The starting design was a 93-residue minibinder that lay against its target, an ATP-binding cassette domain-containing protein from Rhodospirillales, mainly through its third and fourth helices. All structures and binding effects described here were computed, and none was measured.

Target sequence: MTAPLVHIRDARVPRIGRDRRFVLEVPAFDIAPDAVIALVAPSGRGKSTLINLLALATPPDPGAQFTVAGVNVAALWARGRHDHLARIRASLYGYVVQTGALLASLTARENIALTQRLAGRPDERLIDALAERLGIRALLSDRPASLSVGERQRVAIARAVAHRPHLVLADEPTASLDPVNTATVMDLLLDLRGALGFGLIIASHDLETLDRFGIARVEPTLTAQGAETRAVFVYPAPSGEPPA

Starting design: MSKKFKKLIKFVFKILNDEKIQKKFEKVAKLMIKGKMGAEDKEELIEIIVKLHKKLPASLFYRLLIKFQILAMNKDDDDDDDDDFDDFEEEEE

Along the binder's third helix, Lys42 and Glu43 formed salt bridges with the target's Glu110 and Arg117, while Ile49, Val50 and His53 covered the target's Leu103, Leu114 and Leu118. The fourth helix ran from the target's strand residues Tyr95 and Val97 to its loop at Ala101 to Leu103. The starting design served as the first running best, and each variant was built on and compared with the running best of the time.

## Variant 1: Q69Y

Q69Y replaced a fourth-helix glutamine that hydrogen-bonded to the backbone of the target's Leu102. In its presence, predicted binding appeared unaffected, and the change was not kept. The tyrosine lay against the target's Arg152 and hydrogen-bonded to it, so one polar contact may simply have been traded for another.

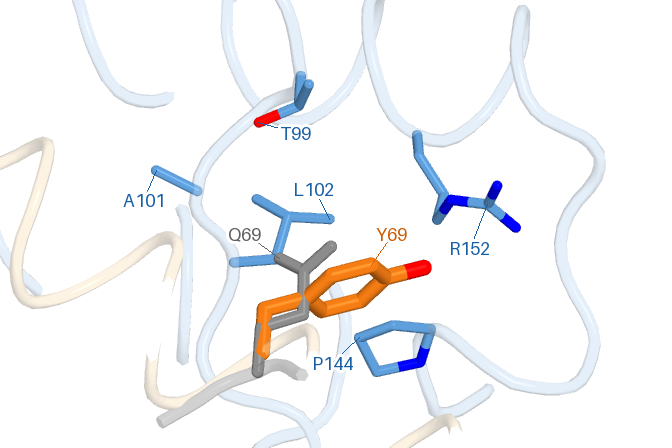
Q69Y near the target's Leu102 and Arg152, with the old side chain in gray, the new one in orange and target residues in blue. In every panel, a dashed line is a polar contact in that particular model; the description keeps to bonds found in a majority of the models.

## Variant 2: H53W

The binder's His53, in the third helix, touched the target's Ala90 and Leu118. The H53W variant showed essentially unchanged binding in the model and was set aside. Tryptophan kept the Leu118 contact but lost Ala90, suggesting that the larger ring found no extra surface to cover.

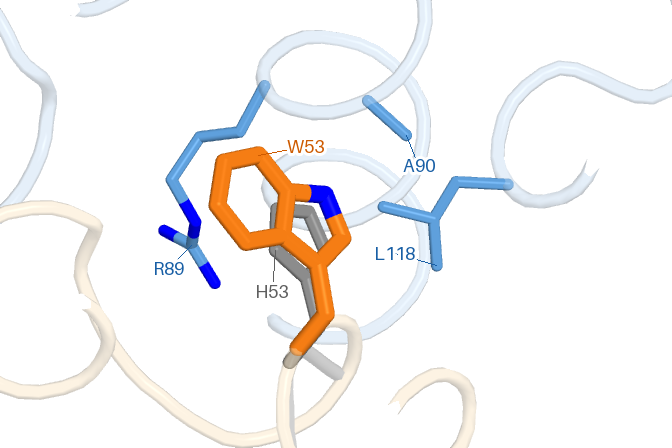
H53W with the target's Arg89, Ala90 and Leu118.

## Variant 3: K42E

K42E reversed the charge of a binder lysine that rested on the target's Leu106 and paired with Glu110, close to the positively charged Arg143. The variant was predicted to bind far less strongly and was dropped. It could not be placed reliably on the target. A glutamate would turn the attraction to Glu110 into repulsion, which probably outweighed any benefit from Arg143.

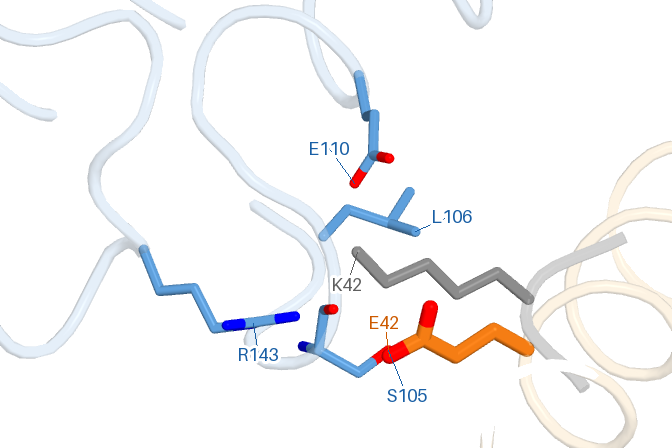
K42E with the target's Leu106, Glu110 and Arg143.

## Variant 4: E91K

The binder's Glu91, in the fifth helix, had no lasting contact with the target. With E91K, computed binding appeared unaffected, and the running best stayed as it was. The lysine was equally uninvolved. The binder's Met32 and Ile66 picked up the target's Ser105 and Val97, respectively, but these contacts brought no evident benefit.

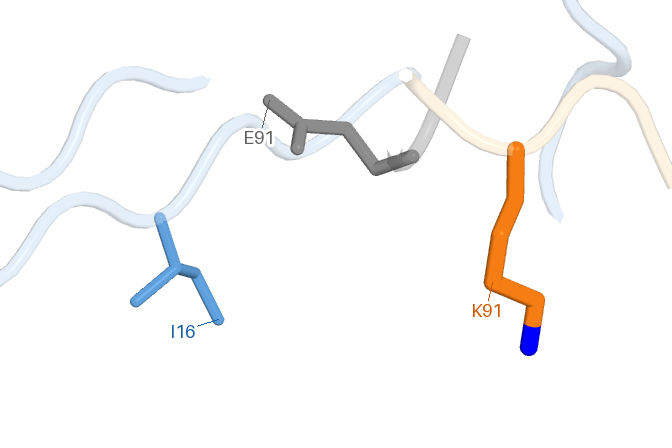
E91K with the target's Ile16.

## Variant 5: E43Y/V50F

E43Y/V50F put aromatic rings at two third-helix positions, where Glu43 had paired with the target's Arg117 and Val50 had touched its Leu118. The variant showed much poorer predicted binding and was discarded. No dependable complex emerged. The lost salt bridge, crowding near Leu118 or both could have been responsible.

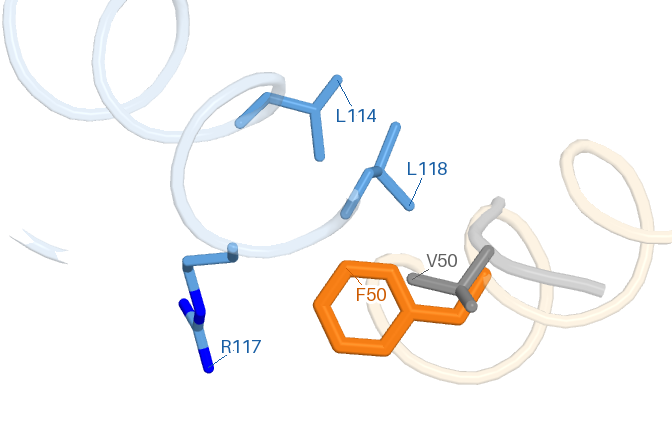
V50F with the target's Leu114, Arg117 and Leu118.

## Variant 6: Y62K/L65R

In the binder's fourth helix, Tyr62 lay on the target's Tyr95 and Val97, and Leu65 on its Ala101 and Leu103. The Y62K/L65R variant was expected to bind far less strongly and was not kept. Its position on the target was uncertain. Burying charges against this largely nonpolar patch would be costly, although the two changes were not tested separately.

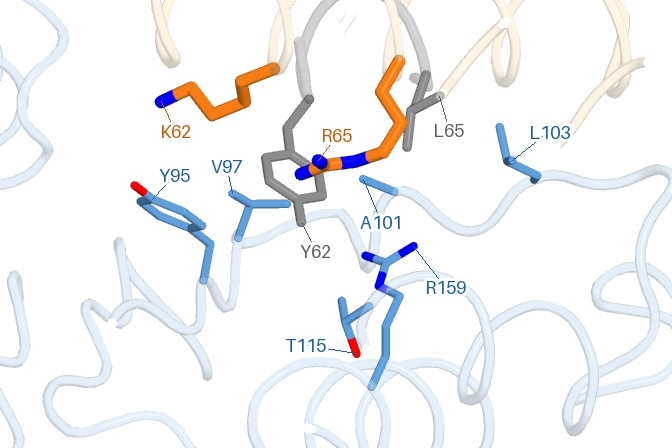
Y62K/L65R with the target's Tyr95, Val97, Ala101 and Leu103.

## Variant 7: A58D/Q69I

A58D/Q69I altered the binder's Ala58, which touched the target's Tyr95, and Gln69, which bonded to the backbone of its Leu102. Modelled binding appeared greatly diminished, and both changes were dropped. The prediction settled on no trustworthy arrangement. Aspartate would bring a charge up against an aromatic ring, and isoleucine cannot make the glutamine's hydrogen bond, so either might have contributed.

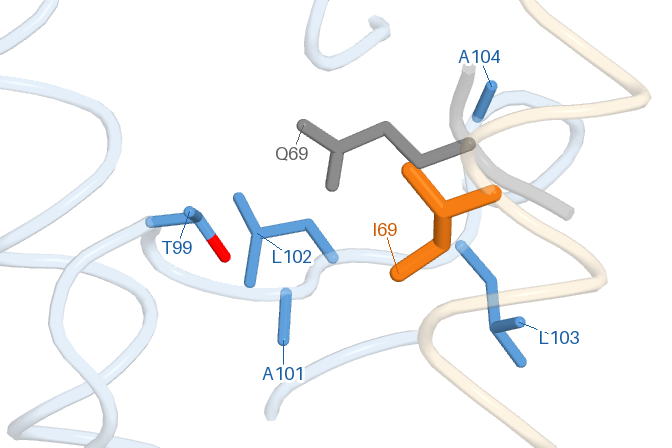
Q69I with the target's Thr99, Ala101, Leu102 and Leu103.

## Variant 8: I66S

The binder's Ile66, in the fourth helix, rested against the target's Ala101. The I66S variant showed much better predicted binding and became the running best. The serine touched the target's Thr99 and hydrogen-bonded to it. The binder's Gln69 now bonded to the backbone of the target's Thr99 and Ala101 as well as Leu102, while the binder's Met32 and Met73 reached Ser105 and Arg152, respectively. A small polar side chain probably let the helix settle more closely against this loop.

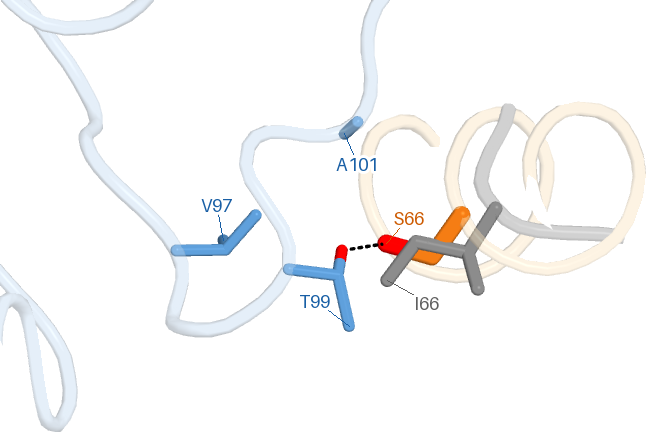
I66S with the target's Val97, Thr99 and Ala101.

## Variant 9: Q69R

Q69R replaced the binder glutamine that now gripped the backbone of the target's Thr99, Ala101 and Leu102. The variant was predicted to bind far less strongly and was set aside. Arginine touched the target's Ala104, lacked the backbone bonds and brought its positive charge close to the target's Arg152. The binder's Met32, Ser66 and Met73 also lost packing contacts. Repulsion between the arginines plausibly disturbed the fit.

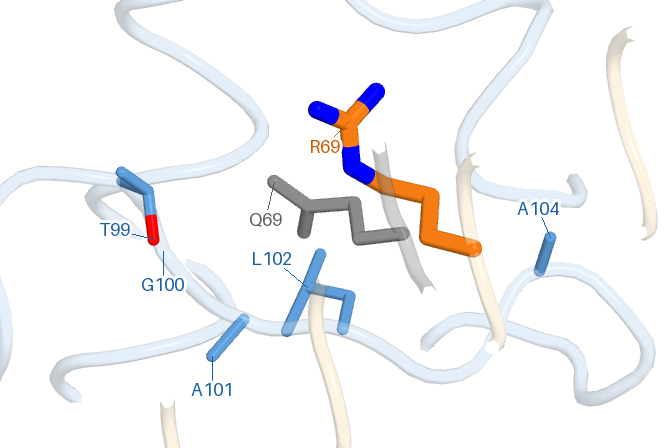
Q69R with the target's Thr99, Ala101, Leu102 and Ala104.

## Variant 10: K42R/E43W

The binder's Lys42 and Glu43 formed the salt bridges to the target's Glu110 and Arg117. In the presence of K42R/E43W, computed binding appeared sharply diminished, and neither change was kept. No reliable placement was found. Arginine preserved the positive charge, so the cause may have been its different shape, the tryptophan's bulk or the loss of the partner for Arg117.

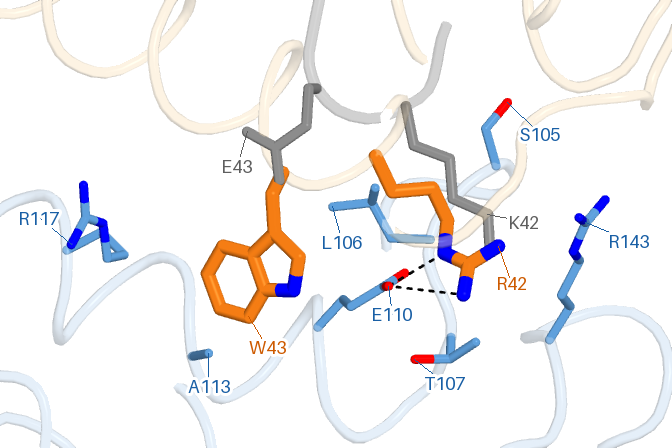
K42R/E43W with the target's Leu106, Glu110, Arg117 and Arg143.

## Variant 11: Q22N/Q69Y

Q22N/Q69Y changed the binder's Gln22, a second-helix residue with no persistent target contact, and Gln69, still bonded to the target's loop backbone. The variant showed better predicted binding and became the running best. Asn22 stayed out of the interface, while Tyr69 lay against the target's Ala104, Pro144 and Arg152 and hydrogen-bonded to the arginine. The binder's Met73 shifted from Arg152 to the target's Ala145, and Ser66 rested less closely on Thr99. Q69Y alone had made no clear difference earlier, so the tyrosine may have benefited from Ser66, but a contribution from Q22N could not be excluded.

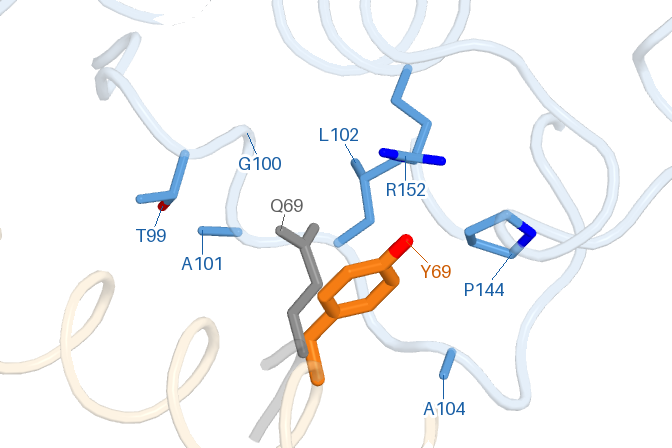
Q69Y with the target's Leu102, Ala104, Pro144 and Arg152.

## Variant 12: A58L/S59T

Early in the binder's fourth helix, Ala58 touched the target's Tyr95 and Ser59 hydrogen-bonded to its Asn52. The A58L/S59T variant was expected to bind more strongly and became the running best. Leucine spread across the target's Ala55, Tyr93 and Tyr95. Threonine kept the Asn52 bond and added contact with the target's Ala57 and Tyr95, although the binder's Tyr62 lost touch with Val97. Together, the larger side chains probably filled this nonpolar area better.

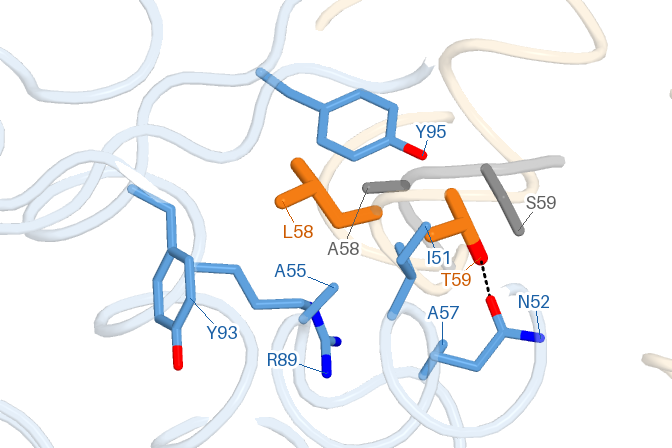
A58L/S59T with the target's Asn52, Ala55, Ala57, Tyr93 and Tyr95.

## Variant 13: K54R/Y69L

The binder's Lys54, in the third helix, only grazed the target's Ala86 and Arg89, while Tyr69 now touched its Leu102 and bonded to Arg152. With K54R/Y69L, predicted binding appeared unaffected, and the running best was retained. Arg54 remained marginal. Leu69 gave up Arg152 and lay against the target's Ala101 and Leu102, suggesting that nonpolar contact could stand in for the tyrosine's hydrogen bond.

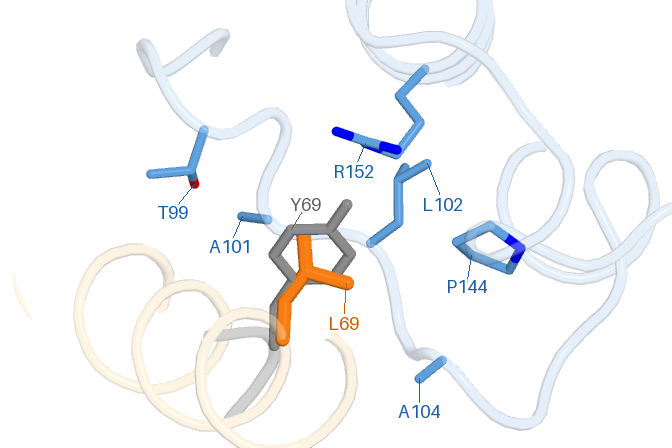
Y69L with the target's Ala101, Leu102 and Arg152.

## Variant 14: L58I

L58I reshaped the binder side chain covering the target's Ala55, Tyr93 and Tyr95. The variant showed about the same modelled binding and was not kept. Isoleucine held on to Ala55 but exchanged the tyrosines for the target's Arg89, and the backbone of the binder's Gly35 gained a hydrogen bond to the target's Arg143. The losses and gains may have balanced.

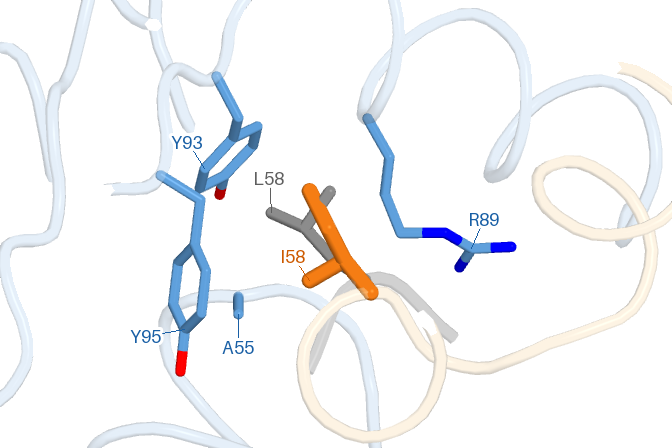
L58I with the target's Ala55, Arg89, Tyr93 and Tyr95.

## Variant 15: K42W/M73Y

The binder's Lys42 still touched the target's Leu106 and paired with Glu110, and Met73, in the fourth helix, rested on its Ala145. The K42W/M73Y variant was predicted to bind far less strongly and was discarded. It yielded no convincing complex. Losing the salt bridge was a plausible cause, consistent with K42E, but either new ring might also have crowded the interface.

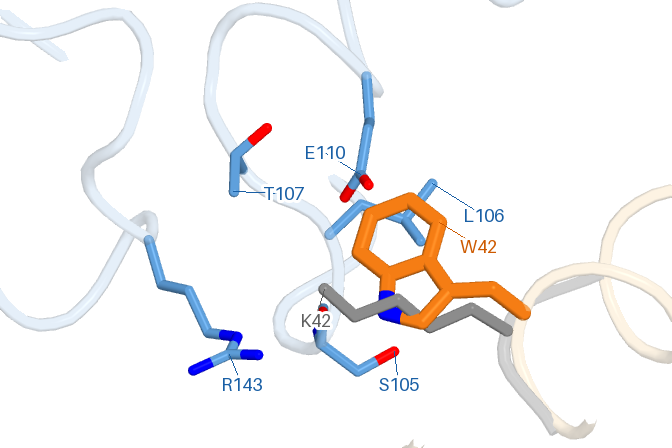
K42W with the target's Leu106, Glu110 and Arg143, shown with the variant laid onto the earlier design's pose.

## Variant 16: I46L/T59Q

The binder's Ile46, in the third helix, touched the target's Leu106 and Arg117, while Thr59 bonded to its Asn52 and lay against Ala57 and Tyr95. In the presence of I46L/T59Q, computed binding appeared unaffected, and the changes were left behind. Leucine kept Arg117, and glutamine kept Tyr95 and the Asn52 bond. The contacts with Leu106 and Ala57 disappeared and others nearby shifted, but what remained seemed sufficient.

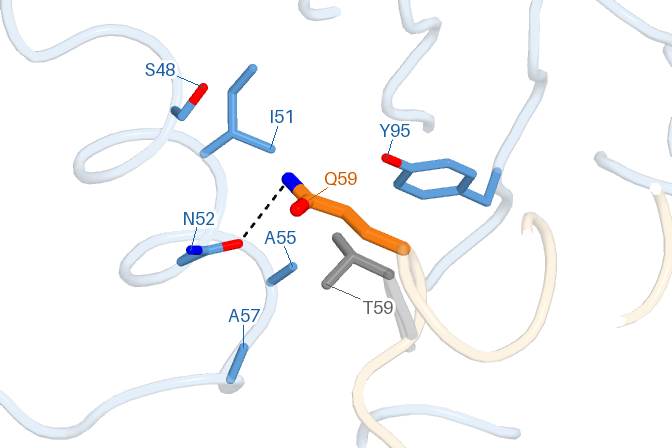
T59Q with the target's Asn52, Ala57 and Tyr95.

## Variant 17: Y69W

Y69W enlarged the binder ring that touched the target's Leu102 and hydrogen-bonded to Arg152. The variant showed essentially unchanged predicted binding and was not adopted. Tryptophan covered the target's Leu102, Ala104, Pro144 and Arg152 without the hydrogen bond, and the binder's Met73 lost the target's Ala145. Broader coverage probably just offset those losses.

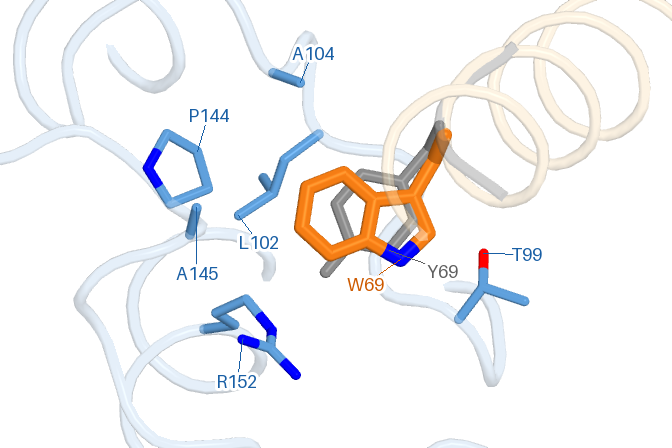
Y69W with the target's Leu102, Ala104, Pro144 and Arg152.

## The final design and its target

The best design overall carried Q22N/A58L/S59T/I66S/Q69Y. It was predicted to bind far better than the starting design, with a confidently modelled interface.

Final design: MSKKFKKLIKFVFKILNDEKINKKFEKVAKLMIKGKMGAEDKEELIEIIVKLHKKLPLTLFYRLLSKFYILAMNKDDDDDDDDDFDDFEEEEE

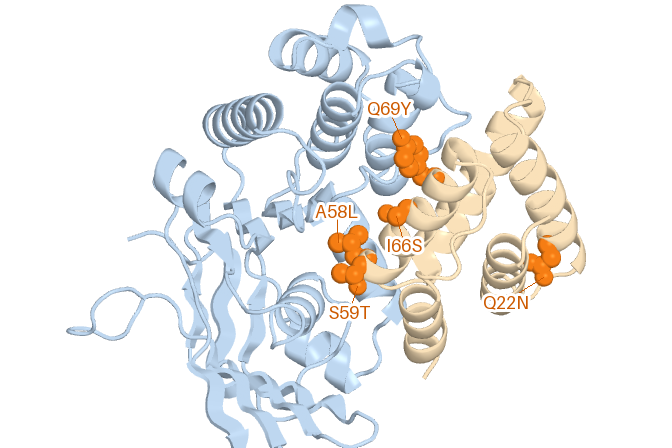
The whole final complex, with the target in pale blue, the binder in pale orange and the side chains that differ from the start as orange spheres.

On the third helix, the predictions favored keeping Lys42 opposite the target's Glu110 and Glu43 opposite its Arg117. Every variant that altered either fared far worse, though only K42E was tested alone. Aliphatic side chains at binder positions 46, 49 and 50 covered the target's Leu103, Leu106, Leu114 and Leu118, and a larger ring at 53 added nothing.

On the fourth helix, the clearest preference was for a small hydrogen-bonding serine at 66, facing the target's Thr99. The predictions also favored leucine or isoleucine at 58, together with threonine or glutamine at 59 to bond with the target's Asn52. The binder's Tyr62 and Leu65 supplied nonpolar cover for the target's Tyr95 and Ala101. Position 69 accepted tyrosine, tryptophan or leucine beside the target's Leu102.

The predictions argued against a negative charge at binder position 42 and against arginine at 69, near the target's Arg152. On the weaker evidence of paired changes, they also discouraged charges at 58, 62 and 65, and aromatic rings at 42, 43, 50 and 73.